Editing a nanobody against a cupin protein

The target is a cupin type-2 domain-containing protein from Symbiobacterium thermophilum.

Target sequence: MQVQLIRSPKPTADGVSVEMIHSCQDMRVLLIQLSPGGEVPLATSSSSVSLQVVSGRCELVAGCEWVAAAAGTIWFYPPGEPFGVRATGEPATVLATYAPRP

Starting nanobody, numbered sequentially rather than by an antibody scheme: QVQLQESGGGLVQAGGSLRLSCAASGSDFKTNVTDWDRQAPGKQRELVATIDSYGNTEYADSVKGRFTISRDNAKNTVYLQMNSLKPEDTAVYYCNALVSTKSTFLPPYWGQGTQVTVSS

Modelled complex:
């Protein structure tokens, strides 16, 4: 068993930072910090992906459209389904989980 | 285009050491999460060690205490120091990196692999 602390956001030069929280053969967990205007563009994975909005507000992808999401939501994407995250008016923190490791 | 090049493999006797390097080339990008994977003949590719751009690391249980992953951000290079090598460490070792540019992250890039052979 491991315990990880989600640290305070690091300053982002281009509006996005990505930190590895955990990785093993069966999963990967990344912490994504977004400043307003920051974006992780549309992407796919061979893994299942969840995106959990930990703080703030952002937009996530649903059916190739950007849809508003707020803290307290978690979104699930099967392999091959497009996903992305972008912050518009305020910063956001998103936890991305891949299963298995991509 | 981003290119990853593994080096440092070879033949070594059990108990010996090797250091692998994964150098990324290309302009206007930086590697972030970088993995060392290995694949032995007839087996699935498995994660050996991983490191992010902040220096956070994770290791497979089979290599903890024997292998150390590290990075030199100025050289855009990731290293795997392998000590106390065993015959079961024999495999092709691959690096794989999440690559960032100023405004985005690209899909993971893989290197060509480097052979490590540990004789008994």
């Amino acid at each position: 068993m491991q315990v990880q602390l989600i640290r305070s956001p690091k300053p982002t030069a281009d509006g996005v930072s990505v930190e590895m929280i955990h990785s093993c053969q069966d999963m990967r967990v990344l912490l994504i910090q977004l400043s307003p205007g920051g974006e992780v563009p549309l992407a796919t994975s061979s893994s299942s992906v969840s995106l959990q909005v930990v703080s703030g507000r952002c937009e996530l992808v649903a059916g190739c459209e950007w849809v508003a999401a707020a803290a307290g939501t978690i979104w699930f994407y099967p392999p091959g389904e497009p996903f992305g995250v972008r912050a518009t008016g305020e910063p956001a923190t998103v936890l991305a989980t891949y299963a298995p490791r991509p | 285009q981003v290119q990853l090049q593994e080096s440092g493999g070879g033949l070594v006797q059990a108990g010996g050491s090797l250091r692998l390097s994964c150098a990324a080339s290309g302009s206007d990008f930086k590697t972030n999460v970088t993995d060392w994977d290995r694949q032995a003949p007839g087996k699935q590719r498995e994660l050996v060690a991983t490191i992010d751009s902040y220096g956070n690391t994770e290791y497979a249980d089979s290599v903890k205490g024997r292998f150390t992953i590290s990075r030199d951000n100025a050289k855009n290079t990731v290293y795997l120091q392998m000590n106390s090598l065993k015959p079961e460490d024999t495999a092709v070792y691959y690096c794989n990196a999440l690559v960032s540019t100023k405004s985005t992250f690209l899909p993971p890039y893989w290197g060509q692999g480097t052979q490590v052979t540990v004789s008994s």

All structures and outcomes here are a model's predictions, and none comes from an experiment.

Problem 1. Is predicted binding to the target lower or higher after the binder edit D52Y?

Solution. Far lower. In CDR2, Asp52 rests against the target's Met20 and hydrogen-bonds to its backbone. With tyrosine there, the binder cannot be placed reliably, suggesting that this backbone contact needs aspartate's particular shape and chemistry. The starting design remains the parent sequence.

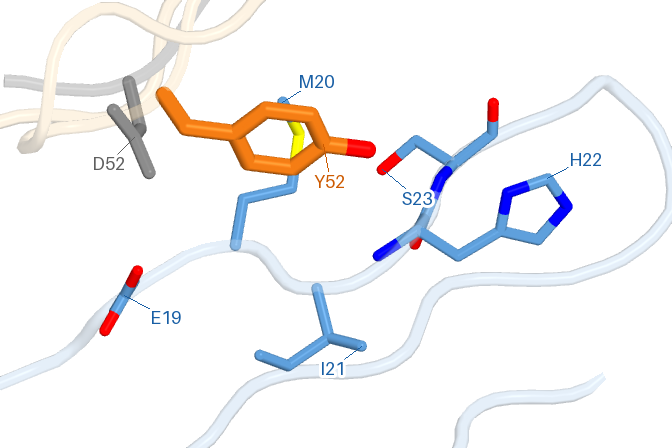
D52Y laid onto the earlier pose, with the old side chain gray, the new one orange and target residues Glu19 to Ser23 blue. Dashes in these pictures mark polar contacts in a single prediction; the text follows the consensus of the predictions, so the two can differ.

Problem 2. Can you tell whether Y54W improves or worsens predicted binding?

Solution. It improves it. Tyr54 in CDR2 lies against the target's Lys10 and Glu19. Tryptophan keeps both contacts, reaches Pro11 and hydrogen-bonds to the backbone of Val18. Its broader ring and NH donor probably suit this patch better. Y54W joins the parent sequence.

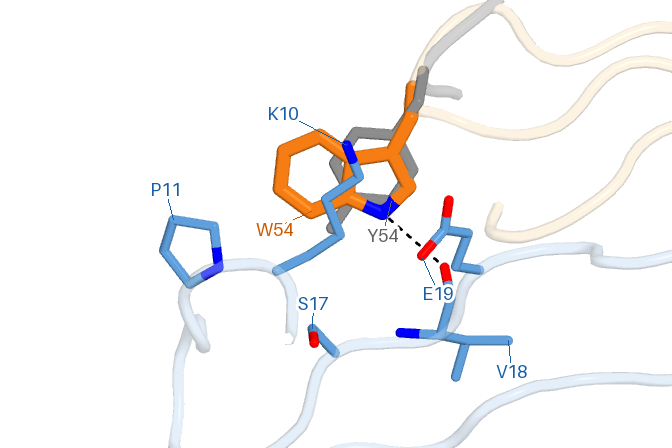
Y54W with target residues Lys10, Pro11, Val18 and Glu19.

Problem 3. Would E58Y strengthen the binder's modelled grip?

Solution. No, it weakens it greatly. Glu58 in CDR2 sits against the target's His22 and hydrogen-bonds to it, whereas tyrosine leans on Ser23 and Cys24. That packing seems a poor exchange for the polar contact, and the edit is dropped.

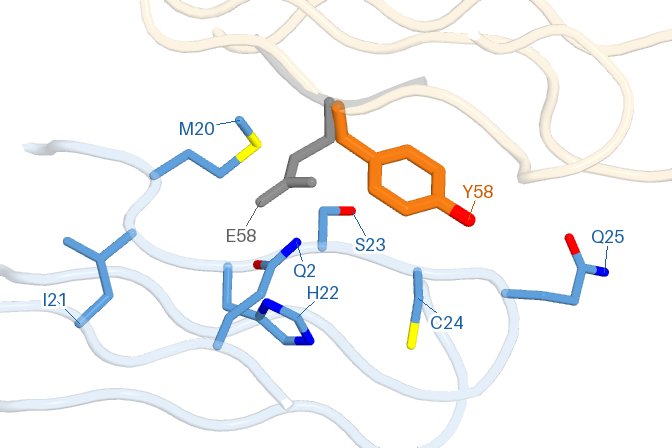
E58Y with target residues His22, Ser23 and Cys24.

Problem 4. Good or bad for predicted binding: N32W, D35Q and T104L together?

Solution. Very bad. In the parent's CDR1, Asn32 contacts the target's Val18, and Asp35 forms salt bridges with its Arg28 and Arg101. Thr104 in CDR3 only grazes target Pro41. The variant gives no dependable complex. Losing the charge at position 35 is a plausible cause, but this round cannot separate the edits, and none is kept.

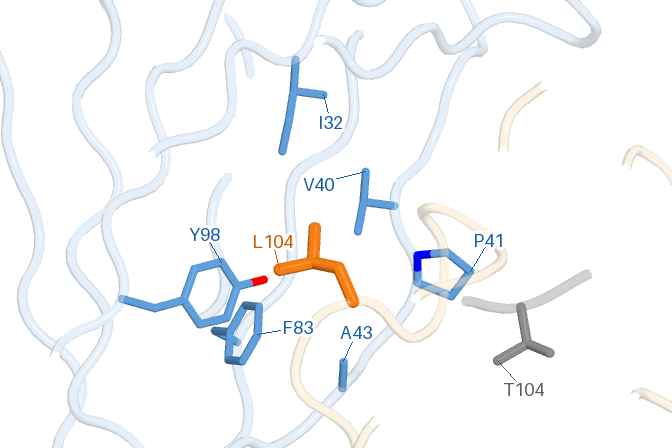
T104L laid onto the earlier pose, with target residues Val40, Pro41 and Phe83.

Problem 5. Is computed binding lower or higher after D52H?

Solution. Much lower. Histidine, like tyrosine, leaves the binder without a convincing placement. A largely uncharged ring apparently cannot reproduce the way Asp52 meets the backbone of the target's Met20, so aspartate stays.

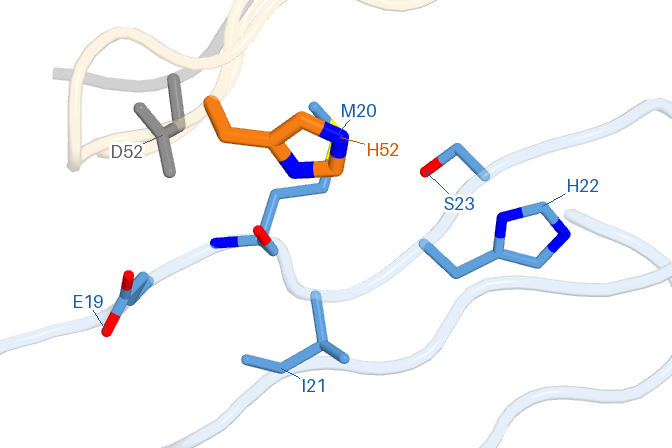
D52H laid onto the earlier pose, with target residues Glu19 to Ser23.

Problem 6. Do T50D, D52E and N56D together improve or worsen predicted binding?

Solution. They worsen it sharply. In the parent's CDR2, Thr50 and Asp52 contact the target's Met20, and Asn56 hydrogen-bonds to its Glu19. The variant has no trustworthy structure. Asp56 might repel that glutamate, and the longer Glu52 might miss the backbone bond, but neither effect is isolated. All three edits are discarded.

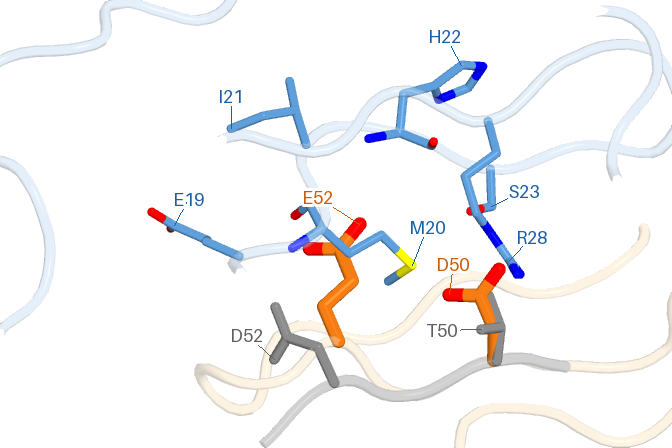
D52E and T50D laid onto the earlier pose, with target residues Glu19, Met20 and Arg28.

Problem 7. Would S103I be expected to strengthen the grip?

Solution. No, it weakens it. Serine and isoleucine at this CDR3 position both merely brush the target's Pro41, so the contacts do not explain the loss. Ser103 stays.

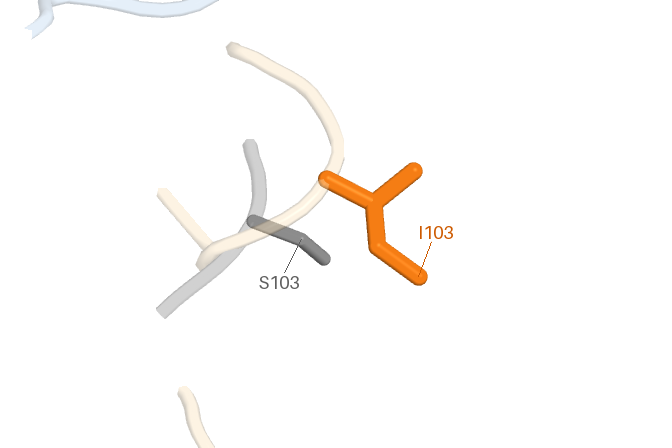
S103I, with no target residue near enough to draw.

Problem 8. Good or bad for modelled binding: D35E, W54Y and T104D?

Solution. Very bad. The edits lengthen the acid that pairs with the target's Arg28 and Arg101, undo the gain of round 2, and put a charge near its Pro41. No reliable complex emerges. Losing Trp54 probably contributes, although the starting design tolerates tyrosine there, which casts suspicion on the other edits too. The parent sequence stands.

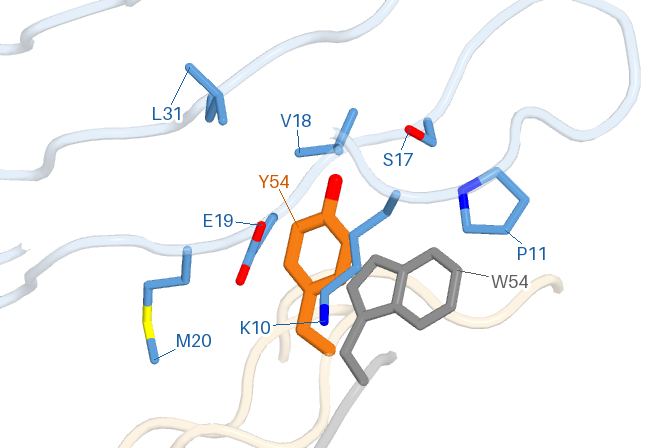
W54Y laid onto the earlier pose, with target residues Lys10, Pro11, Val18 and Glu19.

Problem 9. Is predicted binding lower or higher after T50I?

Solution. Far lower. Thr50 lies against the target's Met20, seemingly a natural partner for isoleucine, yet the variant cannot be positioned with confidence. The site may lack room for a larger side chain, or may need threonine's hydroxyl. Thr50 is retained.

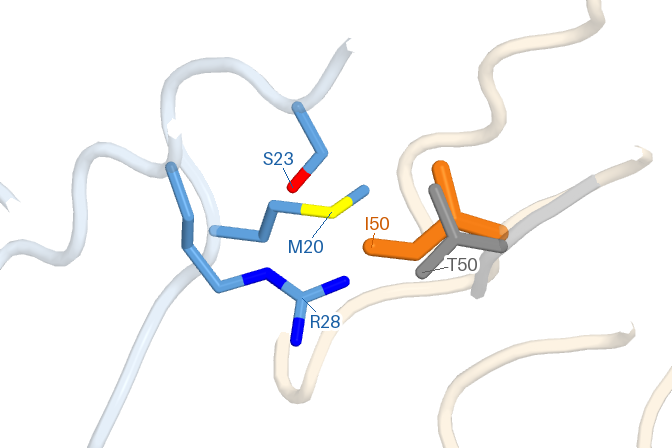
T50I laid onto the earlier pose, with target residues Met20, Ser23 and Arg28.

Problem 10. Does L98V improve or worsen computed binding?

Solution. It worsens it. Leu98 in CDR3 lightly touches the target's Leu30, while valine just reaches Arg28 instead. The shorter side chain may give up a little hydrophobic contact, though such faint touches are thin evidence. Leucine stays.

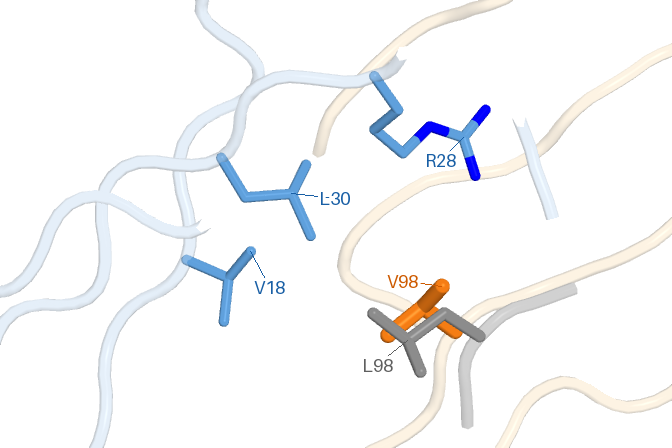
L98V with target residues Val18, Arg28 and Leu30.

Problem 11. Would I51L strengthen the predicted hold on the target?

Solution. No, it loosens it. Ile51 in CDR2 grazes the target's Met20, and leucine makes no lasting contact. Moving the side chain's branch may also unsettle the neighbouring Thr50 and Asp52 of the binder. The edit is not kept.

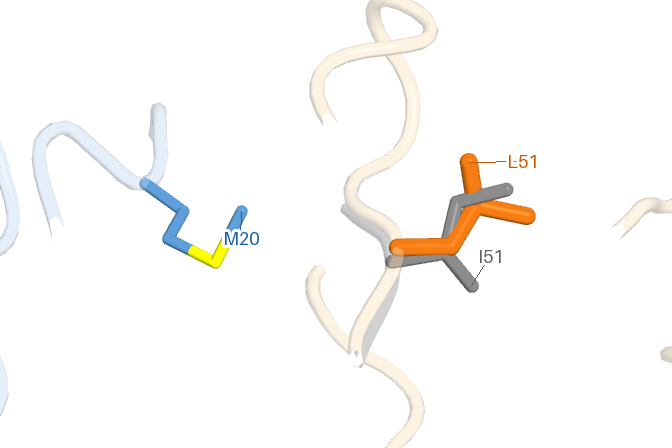
I51L with target residue Met20.

Problem 12. Good or bad for predicted binding: N32T, W54Q and E58Q?

Solution. Very bad. Thr32 only skims the target's Val18, where Asn32 sits snugly. Gln54 loses tryptophan's packing and backbone bond, barely reaching the target's Ser17 and Val18. Gln58, however, keeps the bond to target His22, adds packing with Met20, and hydrogen-bonds to the backbones of Ile21 and Ser23. The losses may outweigh these additions, but no single edit can be blamed. None is carried forward.

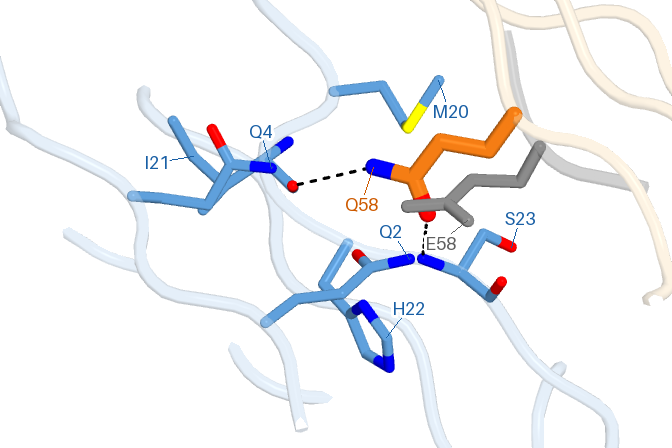
E58Q with target residues Met20, Ile21, His22 and Ser23.

Problem 13. Is modelled binding lower or higher after F105R?

Solution. Lower. Phe105 in CDR3 nestles against the target's Val16, Val18 and Val40. Arginine trades these contacts for a hydrogen bond to target Tyr98. A patch of valines probably favors a nonpolar ring over a charged chain, and Phe105 stays.

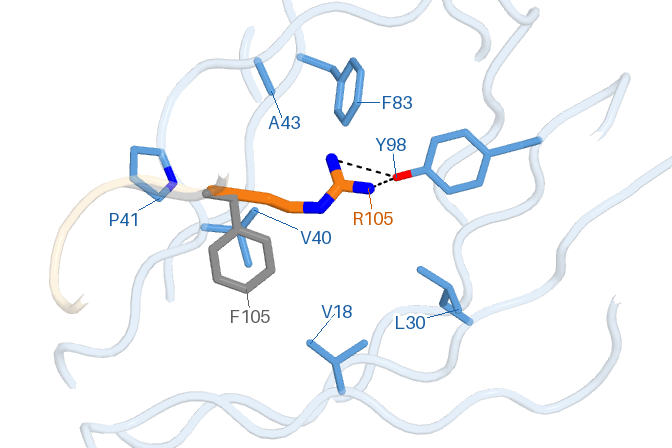
F105R with target residues Val18, Val40 and Tyr98.

Problem 14. Can you tell whether F29R, V33I and T57I together improve or worsen predicted binding?

Solution. They improve it. In CDR1, position 29 has no persistent target contact before or after. Val33 rests on the target's Met20, whereas the larger Ile33 lightly touches its Val18, Met20, Arg28 and Leu30. Position 57 in CDR2 grazes target Met20 either way. Elsewhere, the binder's Lys102 gains contact with the target's Asp14. This round alone cannot assign the credit, and all three edits enter the parent sequence.

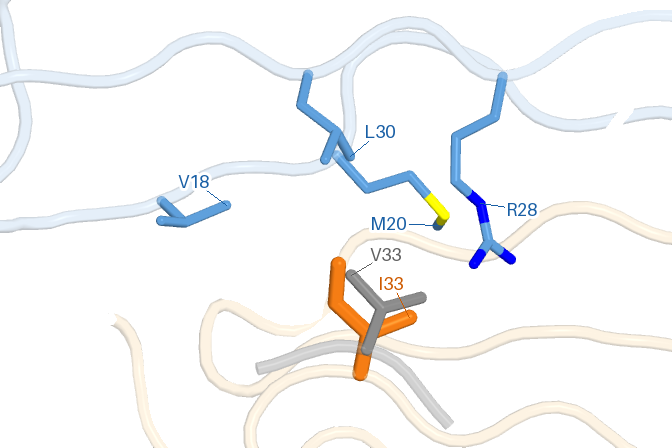
V33I with target residues Val18, Met20, Arg28 and Leu30.

Problem 15. Would S100L strengthen the computed grip?

Solution. No, it weakens it. Ser100 in CDR3 has no steady partner on the target. Leucine reaches target Val18, and Phe105 picks up target Ala43. However, the binder's Thr101 loses the target's Val16 and Val18, and Trp54 loses target Pro11. The added bulk may displace existing packing, and the edit is dropped.

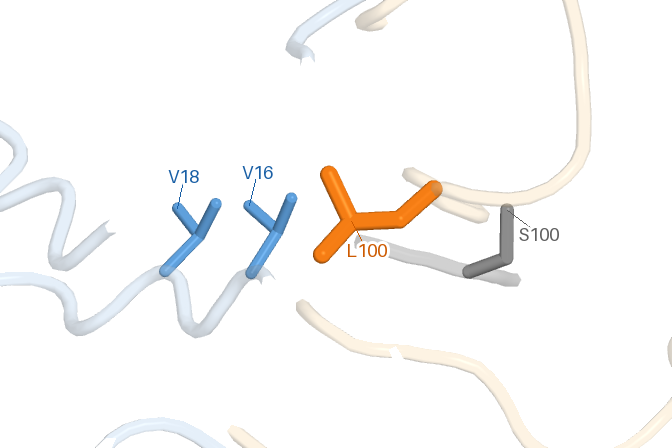
S100L with target residues Val16 and Val18.

Problem 16. Good or bad for predicted binding: P107E?

Solution. Good. Neither proline nor glutamate at this CDR3 position holds a target contact, so the effect looks indirect. The binder's Ile33 now settles against target Arg28, and Phe105 against target Val18 and Pro41. Trp54 and Thr101 lose the same contacts as in round 15, so those losses alone do not decide the outcome. Removing proline's backbone constraint may let the loop sit differently. P107E joins the parent sequence.

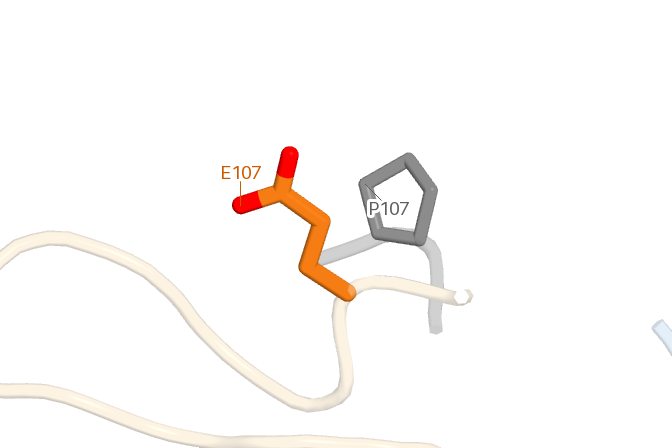
P107E, with no target residue near enough to draw.

Problem 17. Is expected binding lower or higher after D52T?

Solution. Far lower. Threonine still lies against the target's Met20 but lacks the backbone hydrogen bond. Trp54 swaps its bond to target Val18 for simple packing, and both Trp54 and Asn56 lose target Glu19. Since even a small replacement fares badly, bulk alone cannot explain this position. Asp52 appears to anchor CDR2, and it stays.

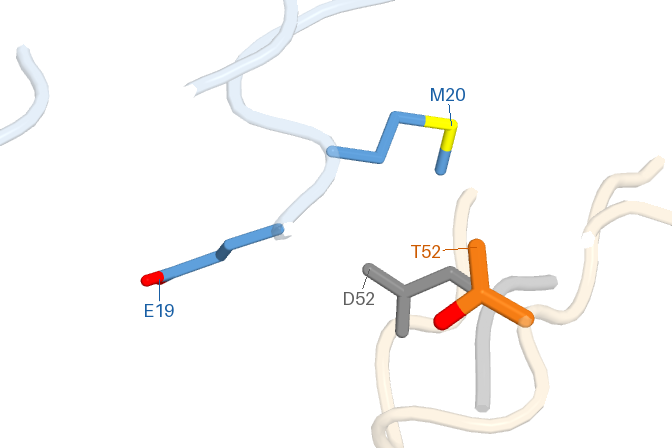
D52T with target residues Glu19 and Met20.

Problem 18. Do D52Y, I57M and L98D together improve or worsen modelled binding?

Solution. They worsen it greatly. In the parent, Asp52 bonds to the backbone of target Met20, Ile57 brushes that same residue, and Leu98 now grazes target Arg28. The variant finds no convincing placement. D52Y alone does this in round 1, so it may be sufficient here. The parent sequence is unchanged.

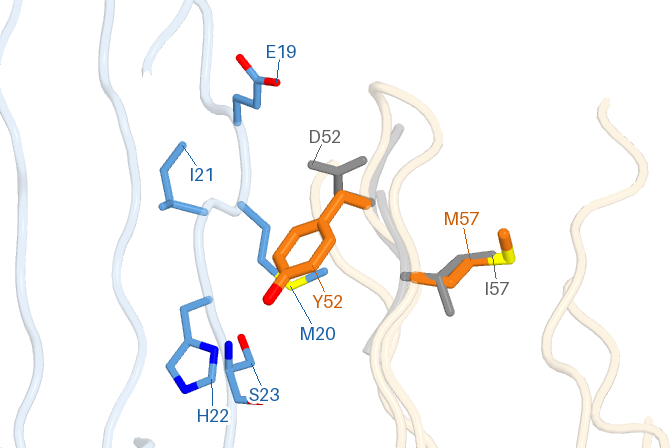
D52Y and I57M laid onto the earlier pose, with target residues Glu19 to Ser23.

Problem 19. Would I33V strengthen the predicted grip?

Solution. No, it weakens it. Ile33 presses against the target's Arg28, while valine only skims its Met20, Arg28 and Leu30. This reversal isolates one edit from round 14 and shows that isoleucine helps in the current parent, probably because its extra carbon fills space at the interface. Ile33 stays.

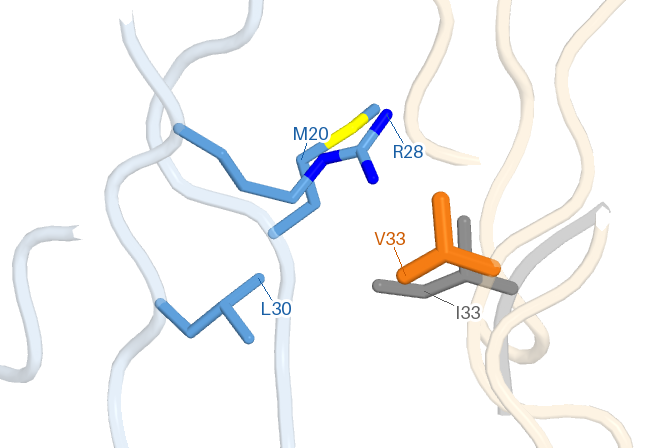
I33V with target residues Met20, Arg28 and Leu30.

The best design carries F29R, V33I, Y54W, T57I and P107E. Its interface is modelled with confidence, and its predicted binding is far better than that of the start.

Final sequence: QVQLQESGGGLVQAGGSLRLSCAASGSDRKTNITDWDRQAPGKQRELVATIDSWGNIEYADSVKGRFTISRDNAKNTVYLQMNSLKPEDTAVYYCNALVSTKSTFLEPYWGQGTQVTVSS

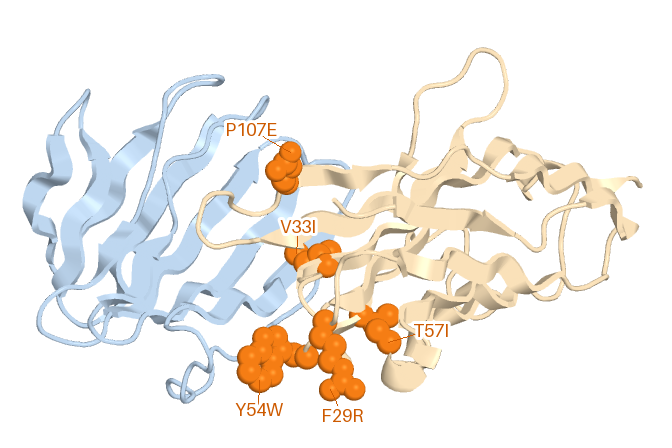
The final complex, with the target pale blue, the binder pale orange and the side chains that differ from the start as orange spheres.

The predictions favor a CDR2 fitted closely to the target strand from Val18 to His22. On the binder, that means aspartate at 52 for the backbone of target Met20, and tryptophan at 54 to cover target Lys10 and Glu19 while bonding to the backbone of Val18. Asn56 and Glu58 supply hydrogen bonds to the target's Glu19 and His22, respectively. The small, polar Thr50 touches target Met20 and, in the final design, hydrogen-bonds to Arg28.

The target's Arg28 and Arg101 are met by acids: the binder's Asp35 pairs with both, and its framework Asp37 with Arg101. Framework Arg45 and Leu47 make backbone hydrogen bonds with target Gln25, although no round tests these framework positions. Hydrophobic side chains are favored at binder position 33, where isoleucine lies against target Arg28, and at 105, where phenylalanine meets the target's Val18, Ile32, Val40, Pro41 and Phe83.

The predictions argue against replacing the binder's Asp52, and against isoleucine at 50, tyrosine at 58 or arginine at 105. They also disfavor extra hydrophobic bulk at 100 and 103, and even the conservative edits I51L and L98V.